# A nanobody interface on an archaeal SCP2 domain

The starting design is a 120-residue nanobody modelled against a helix and the neighbouring strand of its target, an SCP2 domain-containing protein from a Candidatus Helarchaeota archaeon. None of the binders described here has been made or assayed; all structures and binding effects are predictions.

Target sequence: MKTEIEIIGEMLFATYYSKEKEERDKLTEDWNRTFLITIKEQGTLIVSIIDGEISIKVIEEGEEKPEVDFEMEADVETLTKFTVYSSYGIKDWFKRFGNILRRKVKFKPFRKIRDVIRMARIMGV

Starting design: QVQLQESGGGLVQPGGSLRLSCAASGLTFTFGVYSWYRQAPGKERELVATTGTRSGFIQYADSVKGRFTISRDNAKNTVSLQMNSLKPEDTAVYYCNLRIPEMPPSSQYWGQGTQVTVSS

Numbering runs sequentially along each chain, and residues belong to the binder unless assigned to the target. In CDR1, F31 lies between the helix and target I56. CDR2 surrounds target E10 with hydrogen bonds from T53, R54 and S55, while F57 rests farther along the helix. From CDR3, R99 and P101 meet the ring of target F13.

## The loops along the helix

The first step is F31→K + V33→Y + S55→V. F31 touches target E6, G9, E10, F13 and I56; V33 meets target F13 and A14; S55 hydrogen-bonds to target E10 and rests on target M11. The predicted outcome is a large loss of affinity. The variant cannot be placed reliably, so any explanation is inference: lysine brings charge to a partly hydrophobic patch, and tyrosine may crowd the helix.

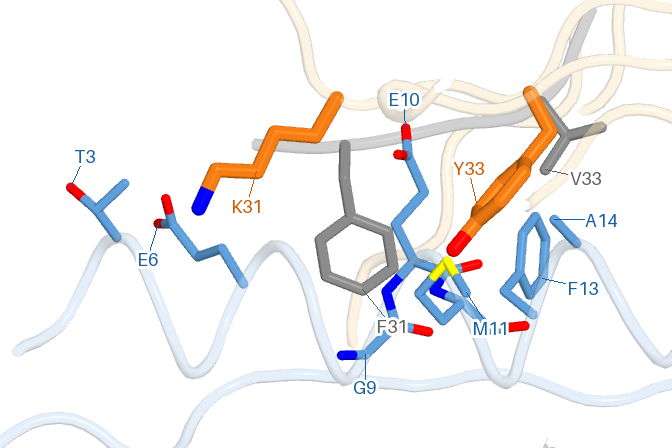
F31→K + V33→Y laid onto the earlier pose near target E10, F13 and A14, with old side chains gray, new ones orange and target residues blue. Here and below, any dashes link polar atoms that lie close in one sampled model; a bond that most other predictions lack is treated as absent in the text.

F31→V + V33→I alters the same contacts around target F13 while keeping both side chains hydrophobic. In silico, the pair should lower affinity sharply. No dependable binding geometry emerges. Valine may be too short to span helix and strand, or isoleucine too large at position 33.

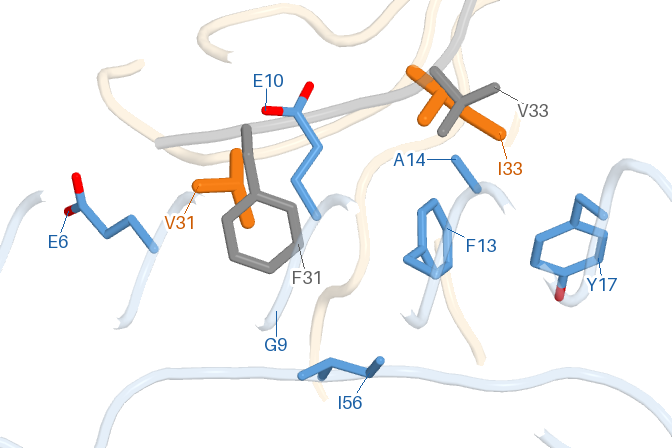
F31→V + V33→I beside target F13, A14 and I56.

T30→A + G52→A replaces a threonine lying against target E6 and a glycine that grazes target E10. Once both are made, the modelled interaction is severely undermined, and the binder's placement becomes uncertain. Position 52 may have no room for a side chain, although its effect is not isolated.

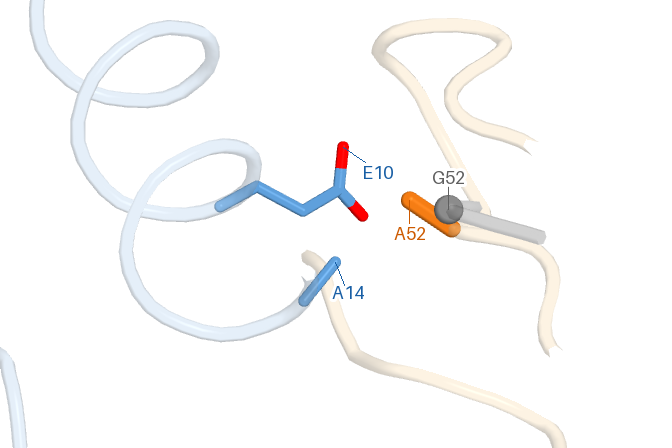
G52→A near target E10 and A14.

G52→M + P101→M changes that glycine along with a proline contacting target F13 and I56. Introducing the methionines greatly decreases predicted affinity. There is no trustworthy complex to inspect, but the result again fits a need for glycine's small size or backbone freedom at position 52.

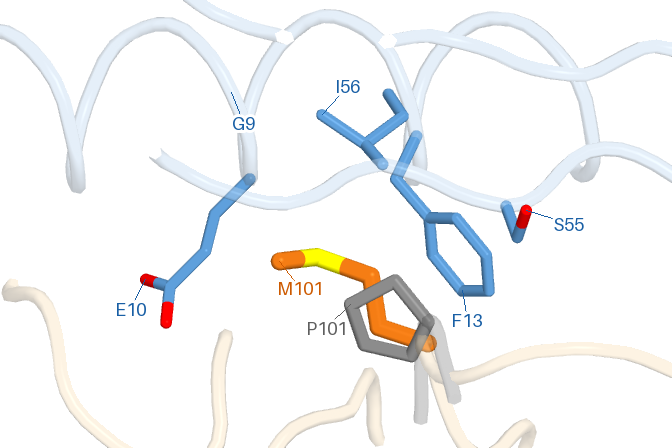
P101→M near target F13, S55 and I56.

S55→I + R99→K removes the hydroxyl bonded to target E10 and an arginine that lies on target F13 and Y17, forms a salt bridge with target E53 and sits near the like-charged target R24. This form is predicted to perform far worse than the working design, still the starting sequence. Its contacts are unresolved. Lysine keeps the charge but lacks the flat guanidinium group, which may suit the aromatic rings.

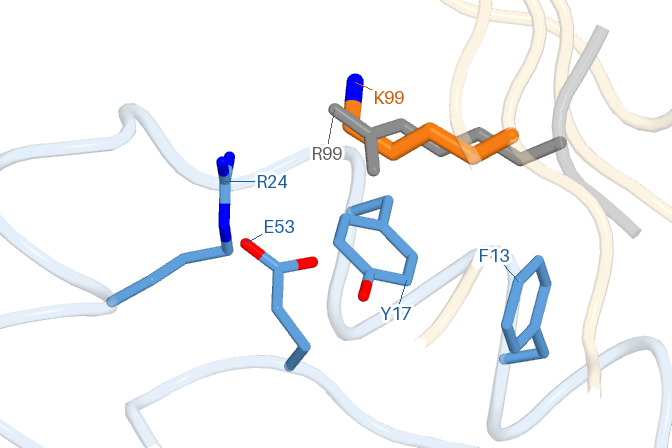
R99→K among target F13, Y17, R24 and E53.

## Around the helix glutamates

In T50→H + R54→N, the outgoing threonine touches target S18, while the arginine pairs with target E6 and bonds through its backbone to target E10. The change markedly weakens computed binding, leaving no clear docking arrangement. Crowding at position 50 and loss of the salt bridge are both plausible causes.

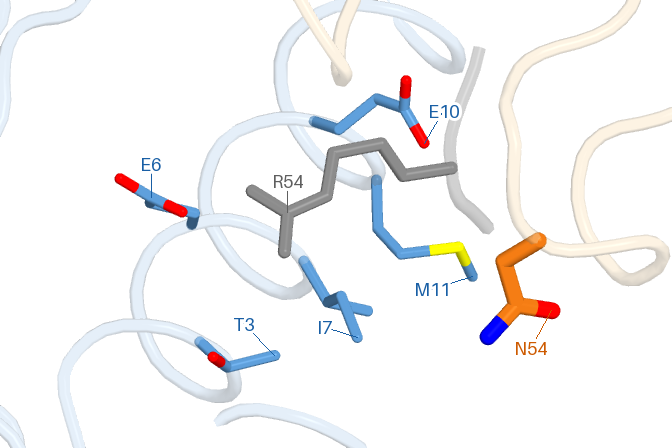
R54→N laid onto the earlier pose near target E6 and E10.

F31→M + R54→L + M103→S replaces the ring spanning helix and strand, the arginine paired with target E6, and a methionine that brushes target S55. The prediction is a loss of affinity, though a milder one than in the preceding steps. M31 retains target E6, G9 and E10 but loses target F13 and I56. L54 keeps the backbone bond without the salt bridge, and S103 remains peripheral. G32 loses its backbone bond to target E10, while S106 gains contact with target F13 and S55. The lost hydrophobic contacts and charge pair probably outweigh that gain.

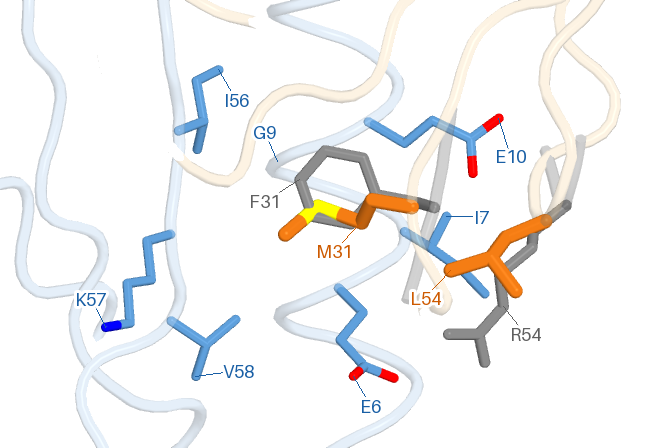
F31→M + R54→L near target E6, E10 and I56.

T50→R + S55→L enlarges two small polar residues that meet target S18 and E10, respectively. By computation, this should lower affinity steeply, and no credible pose results. As with histidine earlier, bulk at position 50 may be the difficulty; leucine also lacks serine's hydrogen-bonding hydroxyl.

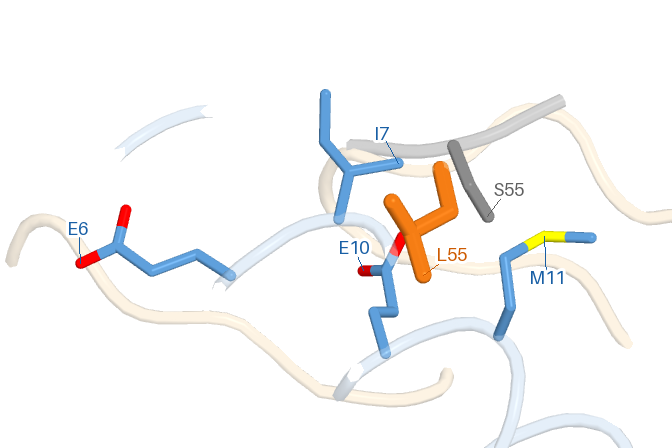
S55→L laid onto the earlier pose near target I7, E10 and M11.

## The aromatic patch and its borders

F31→Y + R99→K makes conservative substitutions in two residues touching target F13. With these in place, the predicted interaction is much weaker, and the binder has no well-defined position. The added hydroxyl may fit poorly, or lysine, shared with an earlier weakened variant, may be responsible.

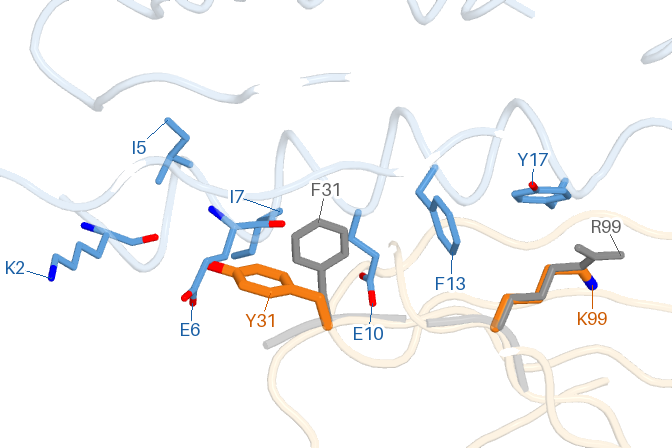
F31→Y + R99→K laid onto the earlier pose near target E6, F13 and Y17.

I100→V + P101→S + S106→P is confined to CDR3. I100 only skims target F13, P101 contacts target F13 and I56, and S106 has no consistent partner. Introducing the three increases predicted affinity, and this becomes the working design. V100 stays marginal, S101 keeps target F13 and hydrogen-bonds to the backbone of target I56, and P106 settles against target F13, Y17 and E53. R99 loses its salt bridge, while framework E44 is no longer near the like-charged target E22. The new bond and proline's fit against aromatic rings plausibly explain the gain.

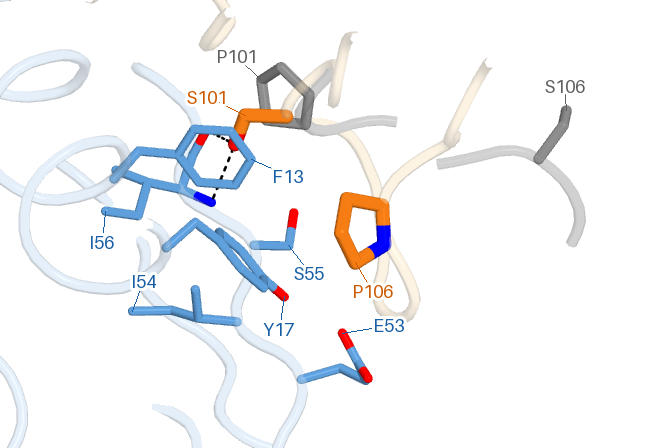
S106→P + P101→S, with the old binder laid onto the new pose, near target F13, Y17, E53 and I56.

T53→R + F57→H + P106→M replaces a hydrogen-bond partner of target E10, a ring resting on target A14, T15 and S18, and the new proline. In the model, this form performs far worse than the working design and cannot be positioned with confidence. Three separate contact sites change at once, so the cause remains open.

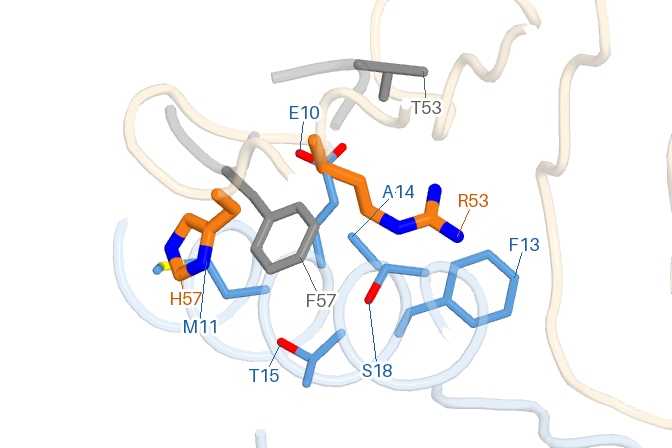
T53→R + F57→H laid onto the earlier pose near target E10, A14, T15 and S18.

F31→I + M103→F exchanges the ring between helix and strand, together with a methionine in glancing contact with target S55 and K57. The pair strengthens predicted binding and is carried forward. I31 gives up target E6 but holds target G9, E10, F13 and I56, while F103 lies against target K57. G32 again loses its bond to target E10, which therefore seems dispensable. Isoleucine preserves hydrophobic contacts that methionine lost at position 31, though the gain could come from F103.

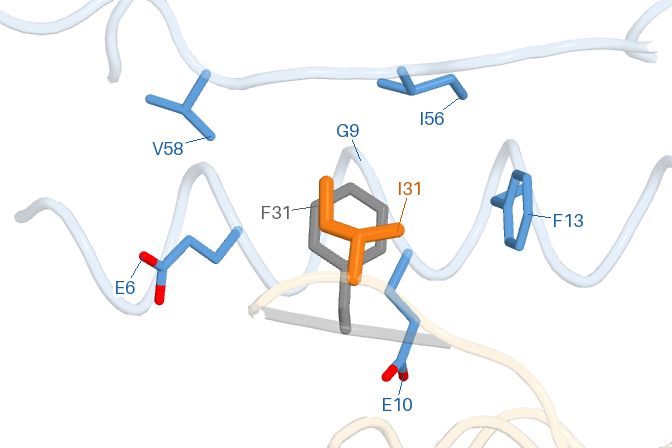
F31→I among target G9, E10, F13 and I56.

## The helix face and the strand edge

F57→S + R99→H removes the ring on target A14, T15 and S18 and the arginine on target F13 and Y17. The expected result is a large drop in affinity. S57 makes only faint contact with target M11, H99 still touches both aromatic residues, and F103 loses target K57. Uncovering the helix is a likely cost, apparently not offset by removing a positive charge near target R24.

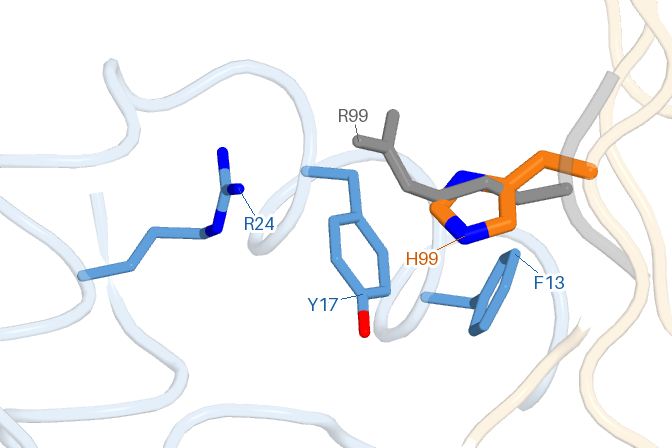
R99→H beside target F13, Y17 and R24.

In I31→L + F57→L + E102→L, the first two residues cover the helix around target F13 and A14, and E102 makes a backbone hydrogen bond to target S55. In silico, the three leucines should reduce affinity greatly. No reliable structure shows why, but hydrophobicity alone seems insufficient: shape may matter at positions 31 and 57, or L102 may disturb CDR3.

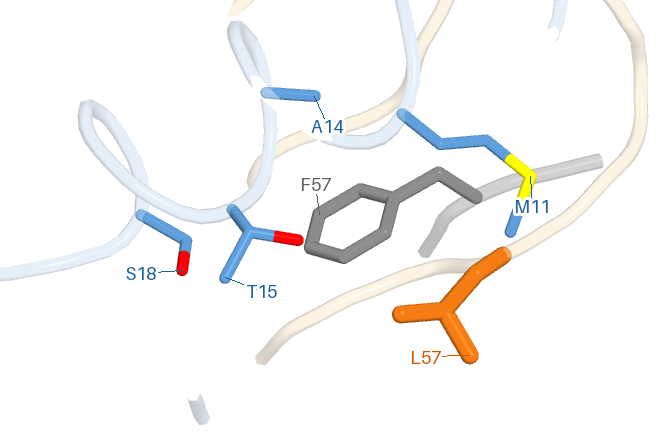
F57→L laid onto the earlier pose near target M11, A14, T15 and S18.

S55→Y + P105→V replaces the serine bonded to target E10 and a proline lightly touching target S55. Once both are made, the modelled interaction is strengthened, and the variant becomes the working design. Y55 spreads over target T3, E6, I7 and E10, hydrogen-bonds to target E6 and keeps the backbone bond to target E10. V105 forms a backbone bond to target S55, plausibly using the amide hydrogen that proline lacks. Elsewhere, V33 reaches target Y17, F57 reaches target I7, and the G56 backbone bonds to target E10. T30 loses target E6, while I31's contact and T53's side-chain bond with target E10 disappear. Tyrosine offers a ring and hydroxyl absent from valine, isoleucine and leucine, although none of these substitutions occurs alone.

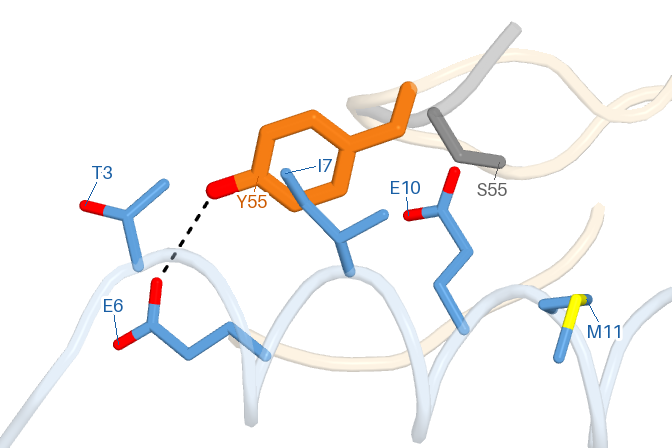
S55→Y against target T3, E6, I7 and E10.

## The interface as a whole

The best design carries F31→I + S55→Y + I100→V + P101→S + M103→F + P105→V + S106→P. Its interface is confidently modelled, and it is predicted to bind far better than the starting design.

Final design: QVQLQESGGGLVQPGGSLRLSCAASGLTFTIGVYSWYRQAPGKERELVATTGTRYGFIQYADSVKGRFTISRDNAKNTVSLQMNSLKPEDTAVYYCNLRVSEFPVPSQYWGQGTQVTVSS

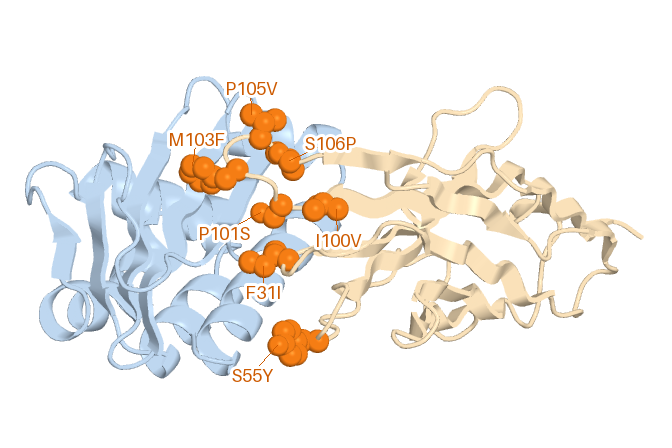
The final complex, with the target pale blue, the binder pale orange and side chains that differ from the start shown as orange spheres.

On the helix, the predictions favor backbone hydrogen bonds from positions 53 to 56 to target E10, arginine at 54 opposite target E6, and aromatic rings at 55 and 57. Around target F13 and Y17, they favor isoleucine or phenylalanine at 31, reaching target I56, with valine at 33, arginine at 99 and proline at 106. Along the strands, they favor a small hydrogen-bonding side chain at 101, phenylalanine at 103, and backbone bonds from 102, 104 and 105 to target S55.

They disfavor variants that enlarge T50 or G52, put an aliphatic residue at 55, or replace R54, F57 or R99. Because every substitution arrives with others, these preferences are inferred from combinations.